A tryptophan sits on one of the helices of a bacterial stress-response A/B barrel domain-containing protein, flanked by both greasy and charged side chains. That helical surface is our target, and the binder is a nanobody. All structures and outcomes here come from computation, and none has been measured.

The target sequence: MSHHLVQILLPLFDNQHEPLPGELHEQVKAKLTHEFGGVTAYVQAPAEGRWKDAGDETRDEMVMYEAVVDELDPAWWAQYRIVLMSHFQQKDIMVRALPILRL

The starting nanobody: DVQLVESGGGLVQPGGSLRLSCAYSGSTFDIEIIDWYRQAPGKERELVAGIAILKGGGADSTNYADSVKGRFTISRDSAKNTVYLQMNSLKPEDTAVYYCNALVLSGRKAYTYWGQGTQVTVSS

Co-folded model of the target and the binder:
Amino acid sequence: MSHHLVQILLPLFDNQHEPLPGELHEQVKAKLTHEFGGVTAYVQAPAEGRWKDAGDETRDEMVMYEAVVDELDPAWWAQYRIVLMSHFQQKDIMVRALPILRL
Amino acid sequence: DVQLVESGGGLVQPGGSLRLSCAYSGSTFDIEIIDWYRQAPGKERELVAGIAILKGGGADSTNYADSVKGRFTISRDSAKNTVYLQMNSLKPEDTAVYYCNALVLSGRKAYTYWGQGTQVTVSS
């Protein structure tokens, strides 16, 4: 049985710099937990420069979700990527699967 | 299983309006997307509009083909398990059989379900 680490990178803000509803991220966590038994989420903030004027806010914050998948179905993940693109209003979303050994 | 039943098609004059319904039933819990497609005679089936369902009462996400933007509106009534396509300012080129389609992601499998279609005819 081959295992994969699937990684998904999703934004916290839409393309108009407005916060996306937290429900979107909660749904991702719920779906991955239901389907694969668990999910790990890492908030990835971009590096911030101190040269910015007052009101410097990062709008590029992303969350990386990871799930360990024991039977990778590329068709399922291709379709899920389409669902995520619709909800997060993105033309492209990074989804990748890395082969792993689970000890 | 998911069953999809389209209704609301018919004959309408150019400039008129119709509202299509797609009633979905069965194992609807894991429906992720409901799309409207259309197929004109001699043409390939094409996507018209789609709705990505956000469970828990949040706002669904909608999308449209360029040819129908501003004229068609997709919406959902979750209490009735029904997706609507409001079609305004209809043109002869909108004449087609309209199908709804459901994407289900459940049990680590992807499933696609189609309705039987409803005819829309726009003619003078």
């Amino acid at each position: 049985m081959s295992h994969h680490l699937v990684q998904i990178l999703l934004p916290l803000f839409d393309n108009q710099h407005e916060p996306l509803p937290g429900e979107l991220h909660e749904q991702v966590k719920a779906k991955l937990t239901h389907e694969f038994g668990g999910v790990t989420a890492y908030v990835q903030a971009p590096a911030e420069g101190r040269w910015k004027d007052a009101g410097d806010e990062t709008r590029d914050e992303m969350v990386m979700y990871e799930a360990v998948v024991d039977e990778l179905d590329p068709a399922w993940w291709a379709q899920y990527r389409i669902v995520l693109m619709s909800h997060f209003q993105q033309k492209d979303i990074m989804v990748r699967a890395l082969p792993i050994l689970r000890l | 299983d998911v069953q999809l039943v389209e209704s609301g098609g018919g004959l309408v004059q150019p400039g008129g309006s119709l509202r299509l319904s797609c009633a979905y039933s069965g194992s609807t819990f894991d429906i992720e997307i409901i799309d409207w497609y259309r197929q004109a005679p001699g043409k390939e089936r094409e996507l018209v509009a789609g709705i990505a369902i956000l469970k828990g009462g949040g706002a669904d996400s909608t999308n449209y083909a360029d040819s129908v933007k501003g004229r068609f509106t997709i919406s959902r009534d979750s209490a009735k398990n029904t997706v609507y396509l409001q079609m305004n300012s209809l043109k002869p080129e909108d004449t087609a059989v309209y199908y709804c389609n459901a994407l289900v992601l459940s049990g680590r499998k992807a499933y696609t379900y189609w309705g039987q279609g409803t005819q829309v005819t726009v003619s003078s």

Residues are numbered sequentially along each chain, without an antibody numbering scheme. The nanobody's CDR1 meets the target's K31 and V83, CDR2 lies by Q27 and H87, and CDR3 reaches E35, Q79 and that tryptophan, W76. Every mutation is in the nanobody, and each mutant is compared with the parent sequence, the best design so far.

What happens if we combine G56L, L103F and S106T? In CDR2, G56 grazes the target's E23. In CDR3, L103 packs against the target's Q79, while S106 brushes E35 and W76. The mutant ranks far lower, with no reliable binding pose. All three mutations add bulk, so crowding is plausible, but we cannot single one out.

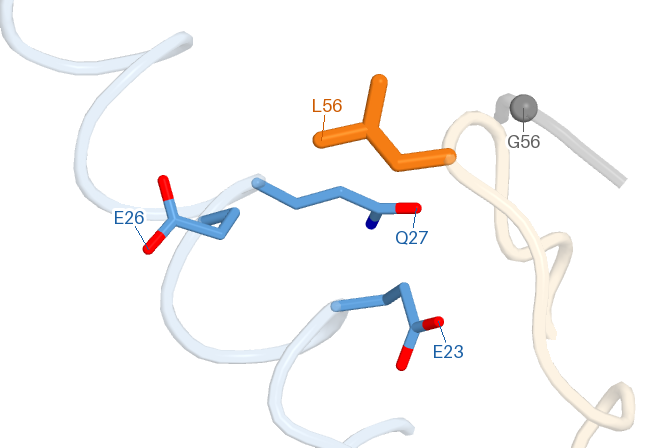
G56L beside the target's E23, E26 and Q27, with the old side chain gray, the new one orange and target residues blue. Each close-up shows one of several predicted models, with close polar atoms joined by dashes; some don't hold up in repeat predictions, and the text doesn't count them.

What about L103S alone, which trades the leucine against the target's Q79 for a small polar residue? It is predicted to destabilize the complex severely, and no credible pose emerges. Leucine probably covers the nonpolar part of the glutamine side chain, which serine is too short to do.

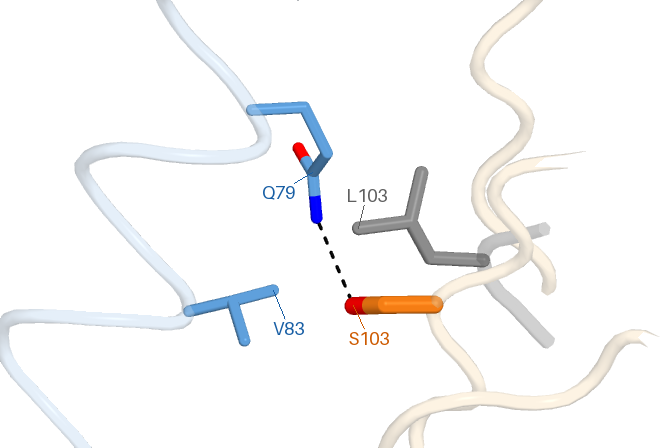
L103S with the target's Q79 and V83.

How do L54G, G107R and R108G fare together? L54 in CDR2 rests on the target's L24, Q27 and H87. In CDR3, G107 skims the target's E35, while R108 hydrogen-bonds with E35, leans on F36 and forms a salt bridge with D70. This mutant ranks higher and becomes the parent sequence.

Both R107 and G108 now hydrogen-bond to E35 through their backbones, and the nanobody's K109 gains a salt bridge to the target's D73. Meanwhile, G54 only grazes H87, and the nanobody's K55 loses its backbone bond to Q27. A better-seated CDR3 may outweigh those losses, though this mutant cannot separate the effects.

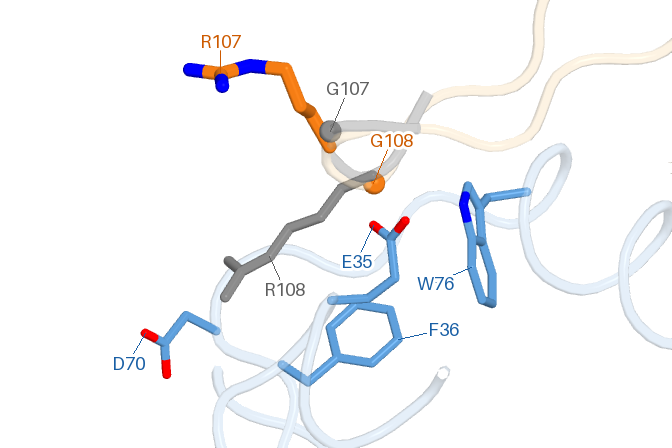
R108G and G107R with the target's E35, F36, D70 and W76.

Does side-chain shape matter in L105I? This CDR3 leucine nestles against the target's W76, Q79 and Y80, and its backbone hydrogen-bonds to K31. The mutant is expected to be a much weaker binder and cannot be placed with confidence. Isoleucine is just as greasy but branches nearer the backbone, which may spoil a close fit.

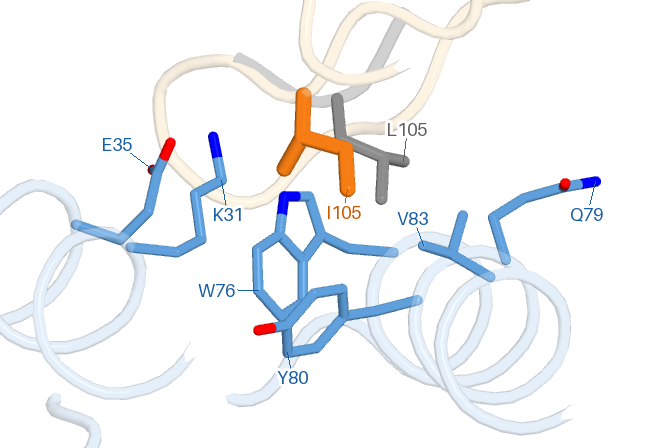
L105I among the target's K31, W76, Q79 and Y80.

What does A110V do, enlarging a CDR3 alanine that lies against the target's Q79? It ranks lower. Valine adds packing with the target's A75 and W76, the nanobody's D30 pairs with K31, and K55 recovers its bond to Q27. However, the salt bridge from K109 to the target's D73 disappears. The extra bulk may shift the loop at a cost the new contacts do not repay.

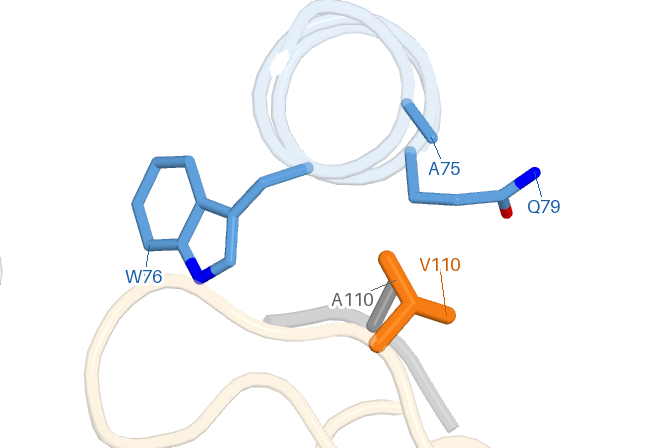
A110V beside the target's A75, W76 and Q79.

Suppose we make E32D, G56L and G108R at once? E32 in CDR1 forms a salt bridge with the target's K31 and lies against V83, G56 skims E23 and Q27, and the backbone of G108 bonds to E35. The prediction is a sharply destabilized complex, without a dependable pose. Aspartate may fall short of its partners, or the replacements for glycine may crowd their loops; the causes remain entangled.

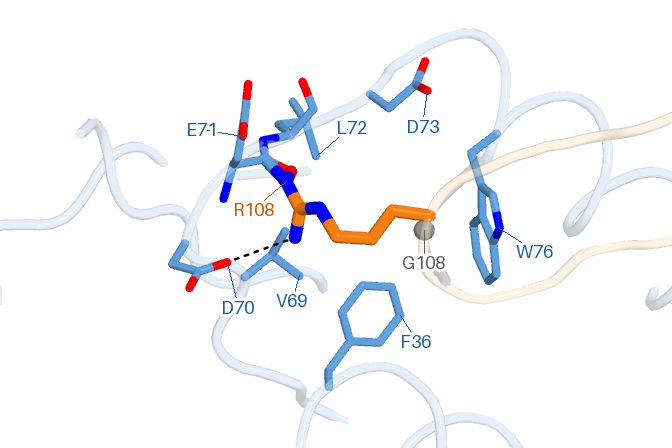
G108R near the target's F36, D70, D73 and W76.

How does L105M compare, putting a flexible chain where leucine meets the target's W76, Q79 and Y80 and bonds to K31? It ranks far below the parent sequence, and its placement is uncertain. Taken with isoleucine, this suggests that the site needs leucine's particular shape as well as its hydrophobicity.

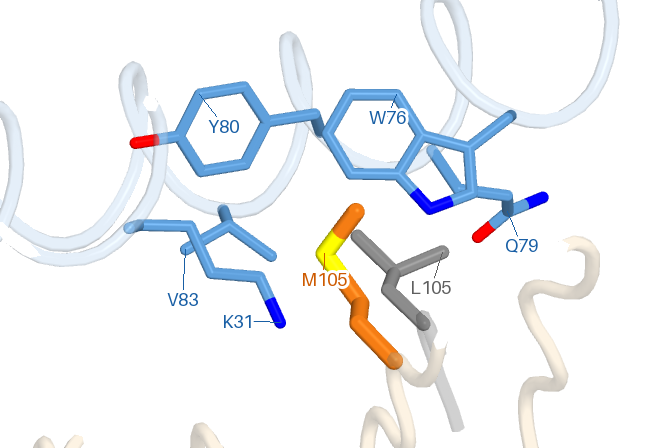
L105M among the target's K31, W76, Q79 and Y80.

What follows from G54L, which returns leucine to a CDR2 position where glycine hardly reaches the target's H87? The mutation is predicted to stabilize the complex, and we carry it forward. Leucine again covers the target's L24, Q27 and H87, and the nanobody's D30 gains a salt bridge to K31, although K55 and A110 lose some packing. Filling this space probably helps, and the earlier gain now appears to belong to G107R and R108G as a pair.

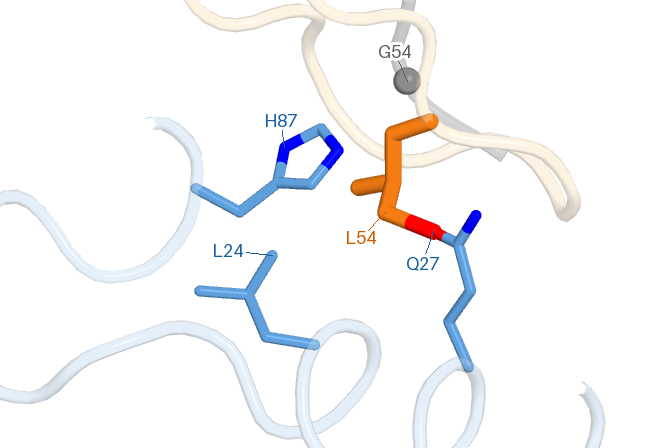
G54L with the target's L24, Q27 and H87.

Where do I33H, L103I and R107Y take us? I33 in CDR1 touches the target's V83, L103 sits on Q79, and the backbone of R107 bonds to E35. The ranking falls steeply, and no trustworthy pose is found. Altering two hydrophobic contacts on the same target helix may be too much, but the tyrosine could also be responsible.

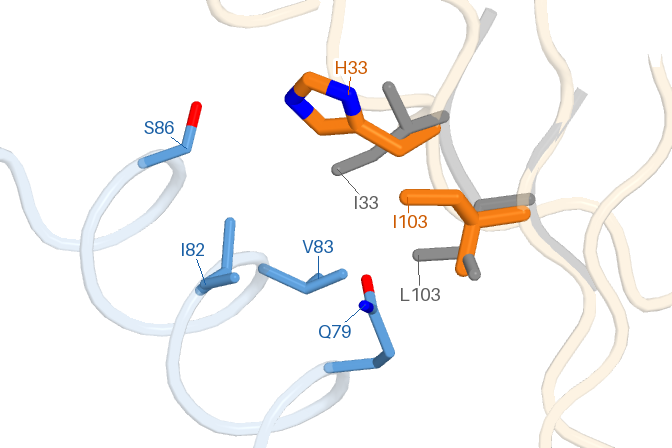
I33H and L103I with the target's Q79, I82, V83 and S86.

And if we combine I33R, S106T and A110V? I33 packs against the target's V83, S106 lightly touches E35 and W76, and A110 now just brushes A75, W76 and Q79. This mutant is expected to be a weaker binder. R33 gives up V83 and only grazes the target's S86, while T106 behaves much like serine. V110 packs more closely, and the bridge from K109 to D73 again vanishes. That echoes A110V alone, though losing the V83 contact may also count.

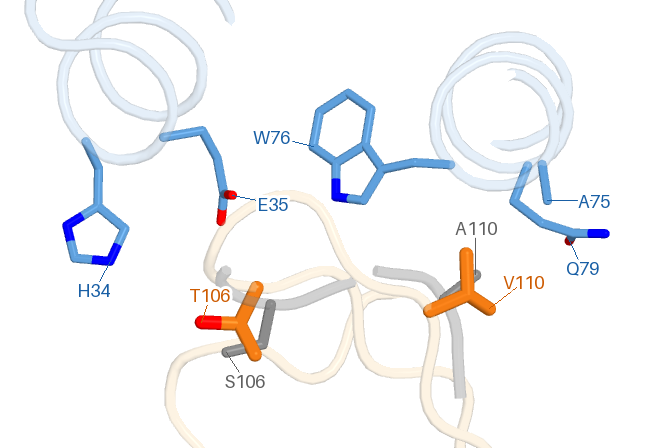
A110V and S106T near the target's E35, A75, W76 and Q79.

What is the effect of K55F, replacing a CDR2 lysine that scarcely meets the target's Q27? The mutant ranks far lower. F55 makes a backbone hydrogen bond to Q27, so the contacts do not explain the drop. An aromatic ring left facing water is one possibility.

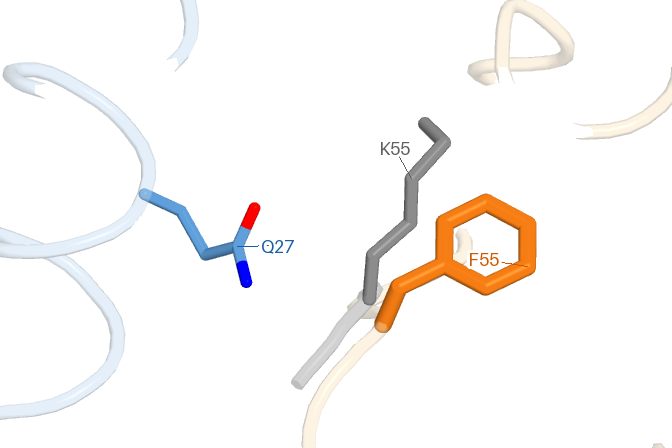
K55F beside the target's Q27.

What does L103F do by itself, swapping the leucine on the target's Q79 for a ring? It is predicted to destabilize the complex greatly, leaving no convincing pose. With both serine and phenylalanine faring badly, the position seems to need a medium-sized aliphatic chain. This mutation could also suffice to explain the first mutant's result.

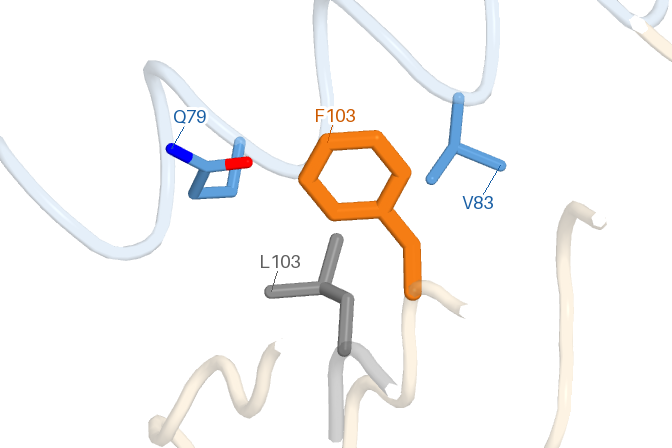
L103F with the target's Q79 and V83.

Now consider G56N: what happens when this CDR2 glycine, currently without a consistent target contact, acquires an amide? The mutant is expected to be a stronger binder and becomes the parent sequence. N56 packs against the target's E23 and hydrogen-bonds to its backbone, and L54 also reaches E23. The nanobody's framework residue S61 switches its hydrogen bonding from the target's S86 to H87. The amide probably secures this edge of the interface with a bond that a leucine side chain could not supply.

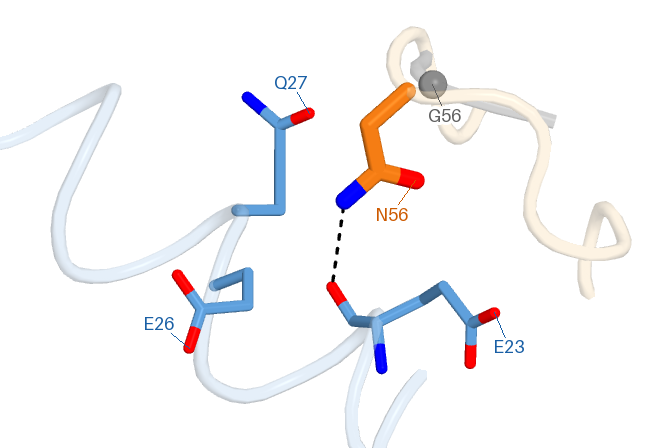
G56N beside the target's E23, E26 and Q27.

How does D30Q balance out? This CDR1 aspartate forms a salt bridge with the target's K31 but also sits near the like-charged E35. The mutant ranks lower. Q30 keeps a hydrogen bond to K31, and the nanobody's I53 gains a backbone bond to H87. Evidently, in the model, the attraction to lysine may be worth more than relief from the nearby glutamate.

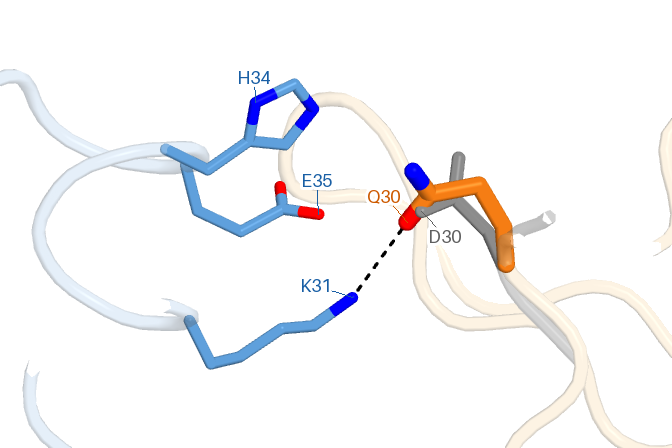
D30Q with the target's K31, H34 and E35.

What do you expect from E32A, A52H and I53Q? E32 engages the target's K31 and V83, while in CDR2, A52 packs against H87 and I53 barely reaches it. A much weaker binder is predicted, with no settled pose. A lost salt bridge, crowding by histidine or the loss of isoleucine could each contribute.

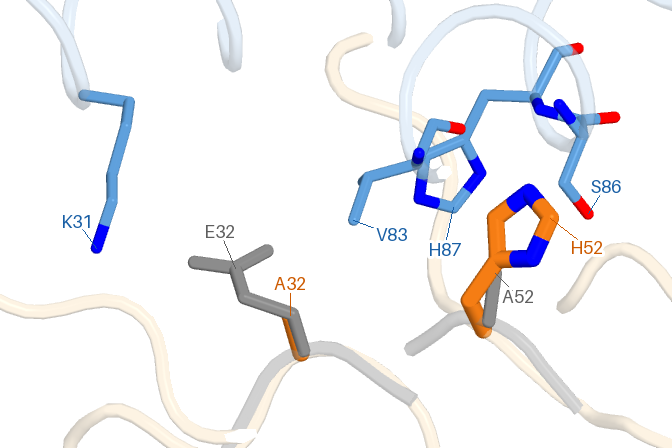
A52H and E32A, overlaid on the parent's pose, with the target's K31, V83, S86 and H87.

What about I53N, a polar replacement for that isoleucine at the fringe of the target's H87? It ranks far lower and yields no reliable pose. So slight a contact cannot explain this. Isoleucine may instead support the shape of CDR2, which would also fit the result for the mutant containing I53Q.

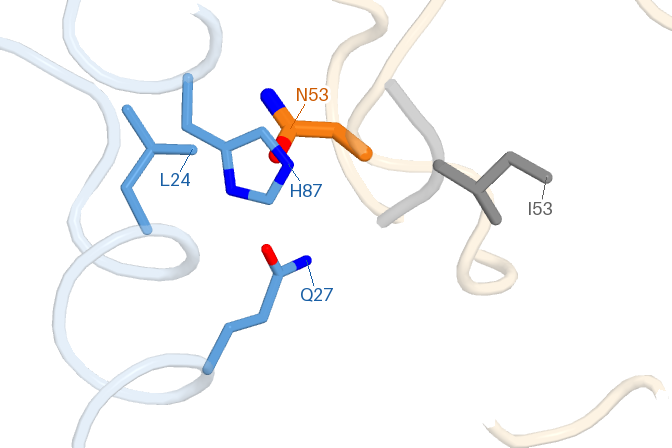
I53N near the target's L24, Q27 and H87.

The best design overall carries G56N, G107R and R108G. It ranks far higher than the starting nanobody, and its interface is predicted with confidence.

Its sequence: DVQLVESGGGLVQPGGSLRLSCAYSGSTFDIEIIDWYRQAPGKERELVAGIAILKNGGADSTNYADSVKGRFTISRDSAKNTVYLQMNSLKPEDTAVYYCNALVLSRGKAYTYWGQGTQVTVSS

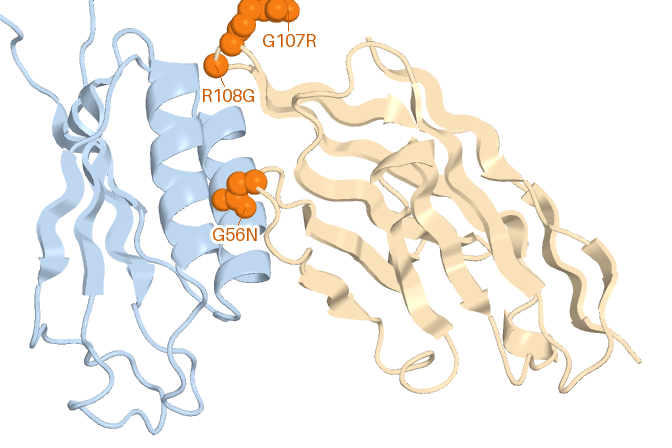
The final complex, with the target pale blue, the nanobody pale orange and side chains that differ from the start as orange spheres.

So what does this target want? The predictions favor leucines at three nanobody positions: 105 against the target's W76, Q79 and Y80, 103 against Q79, and 54 across L24, Q27 and H87. Around them, they favor the acidic D30 and E32 facing the target's K31, and the amide of N56 at E23. In CDR3, they favor the R107 and G108 pair, whose backbone bonds to the target's E35, with K109 reaching D73. The nanobody's I33 on V83 and A52 on H87 complete the packing, though neither is tested alone.

The predictions argue against resizing or reshaping the leucines, neutralizing D30 or enlarging A110. They also disfavor a polar residue at 53 and phenylalanine at 55, even though the residues there hardly touch the target.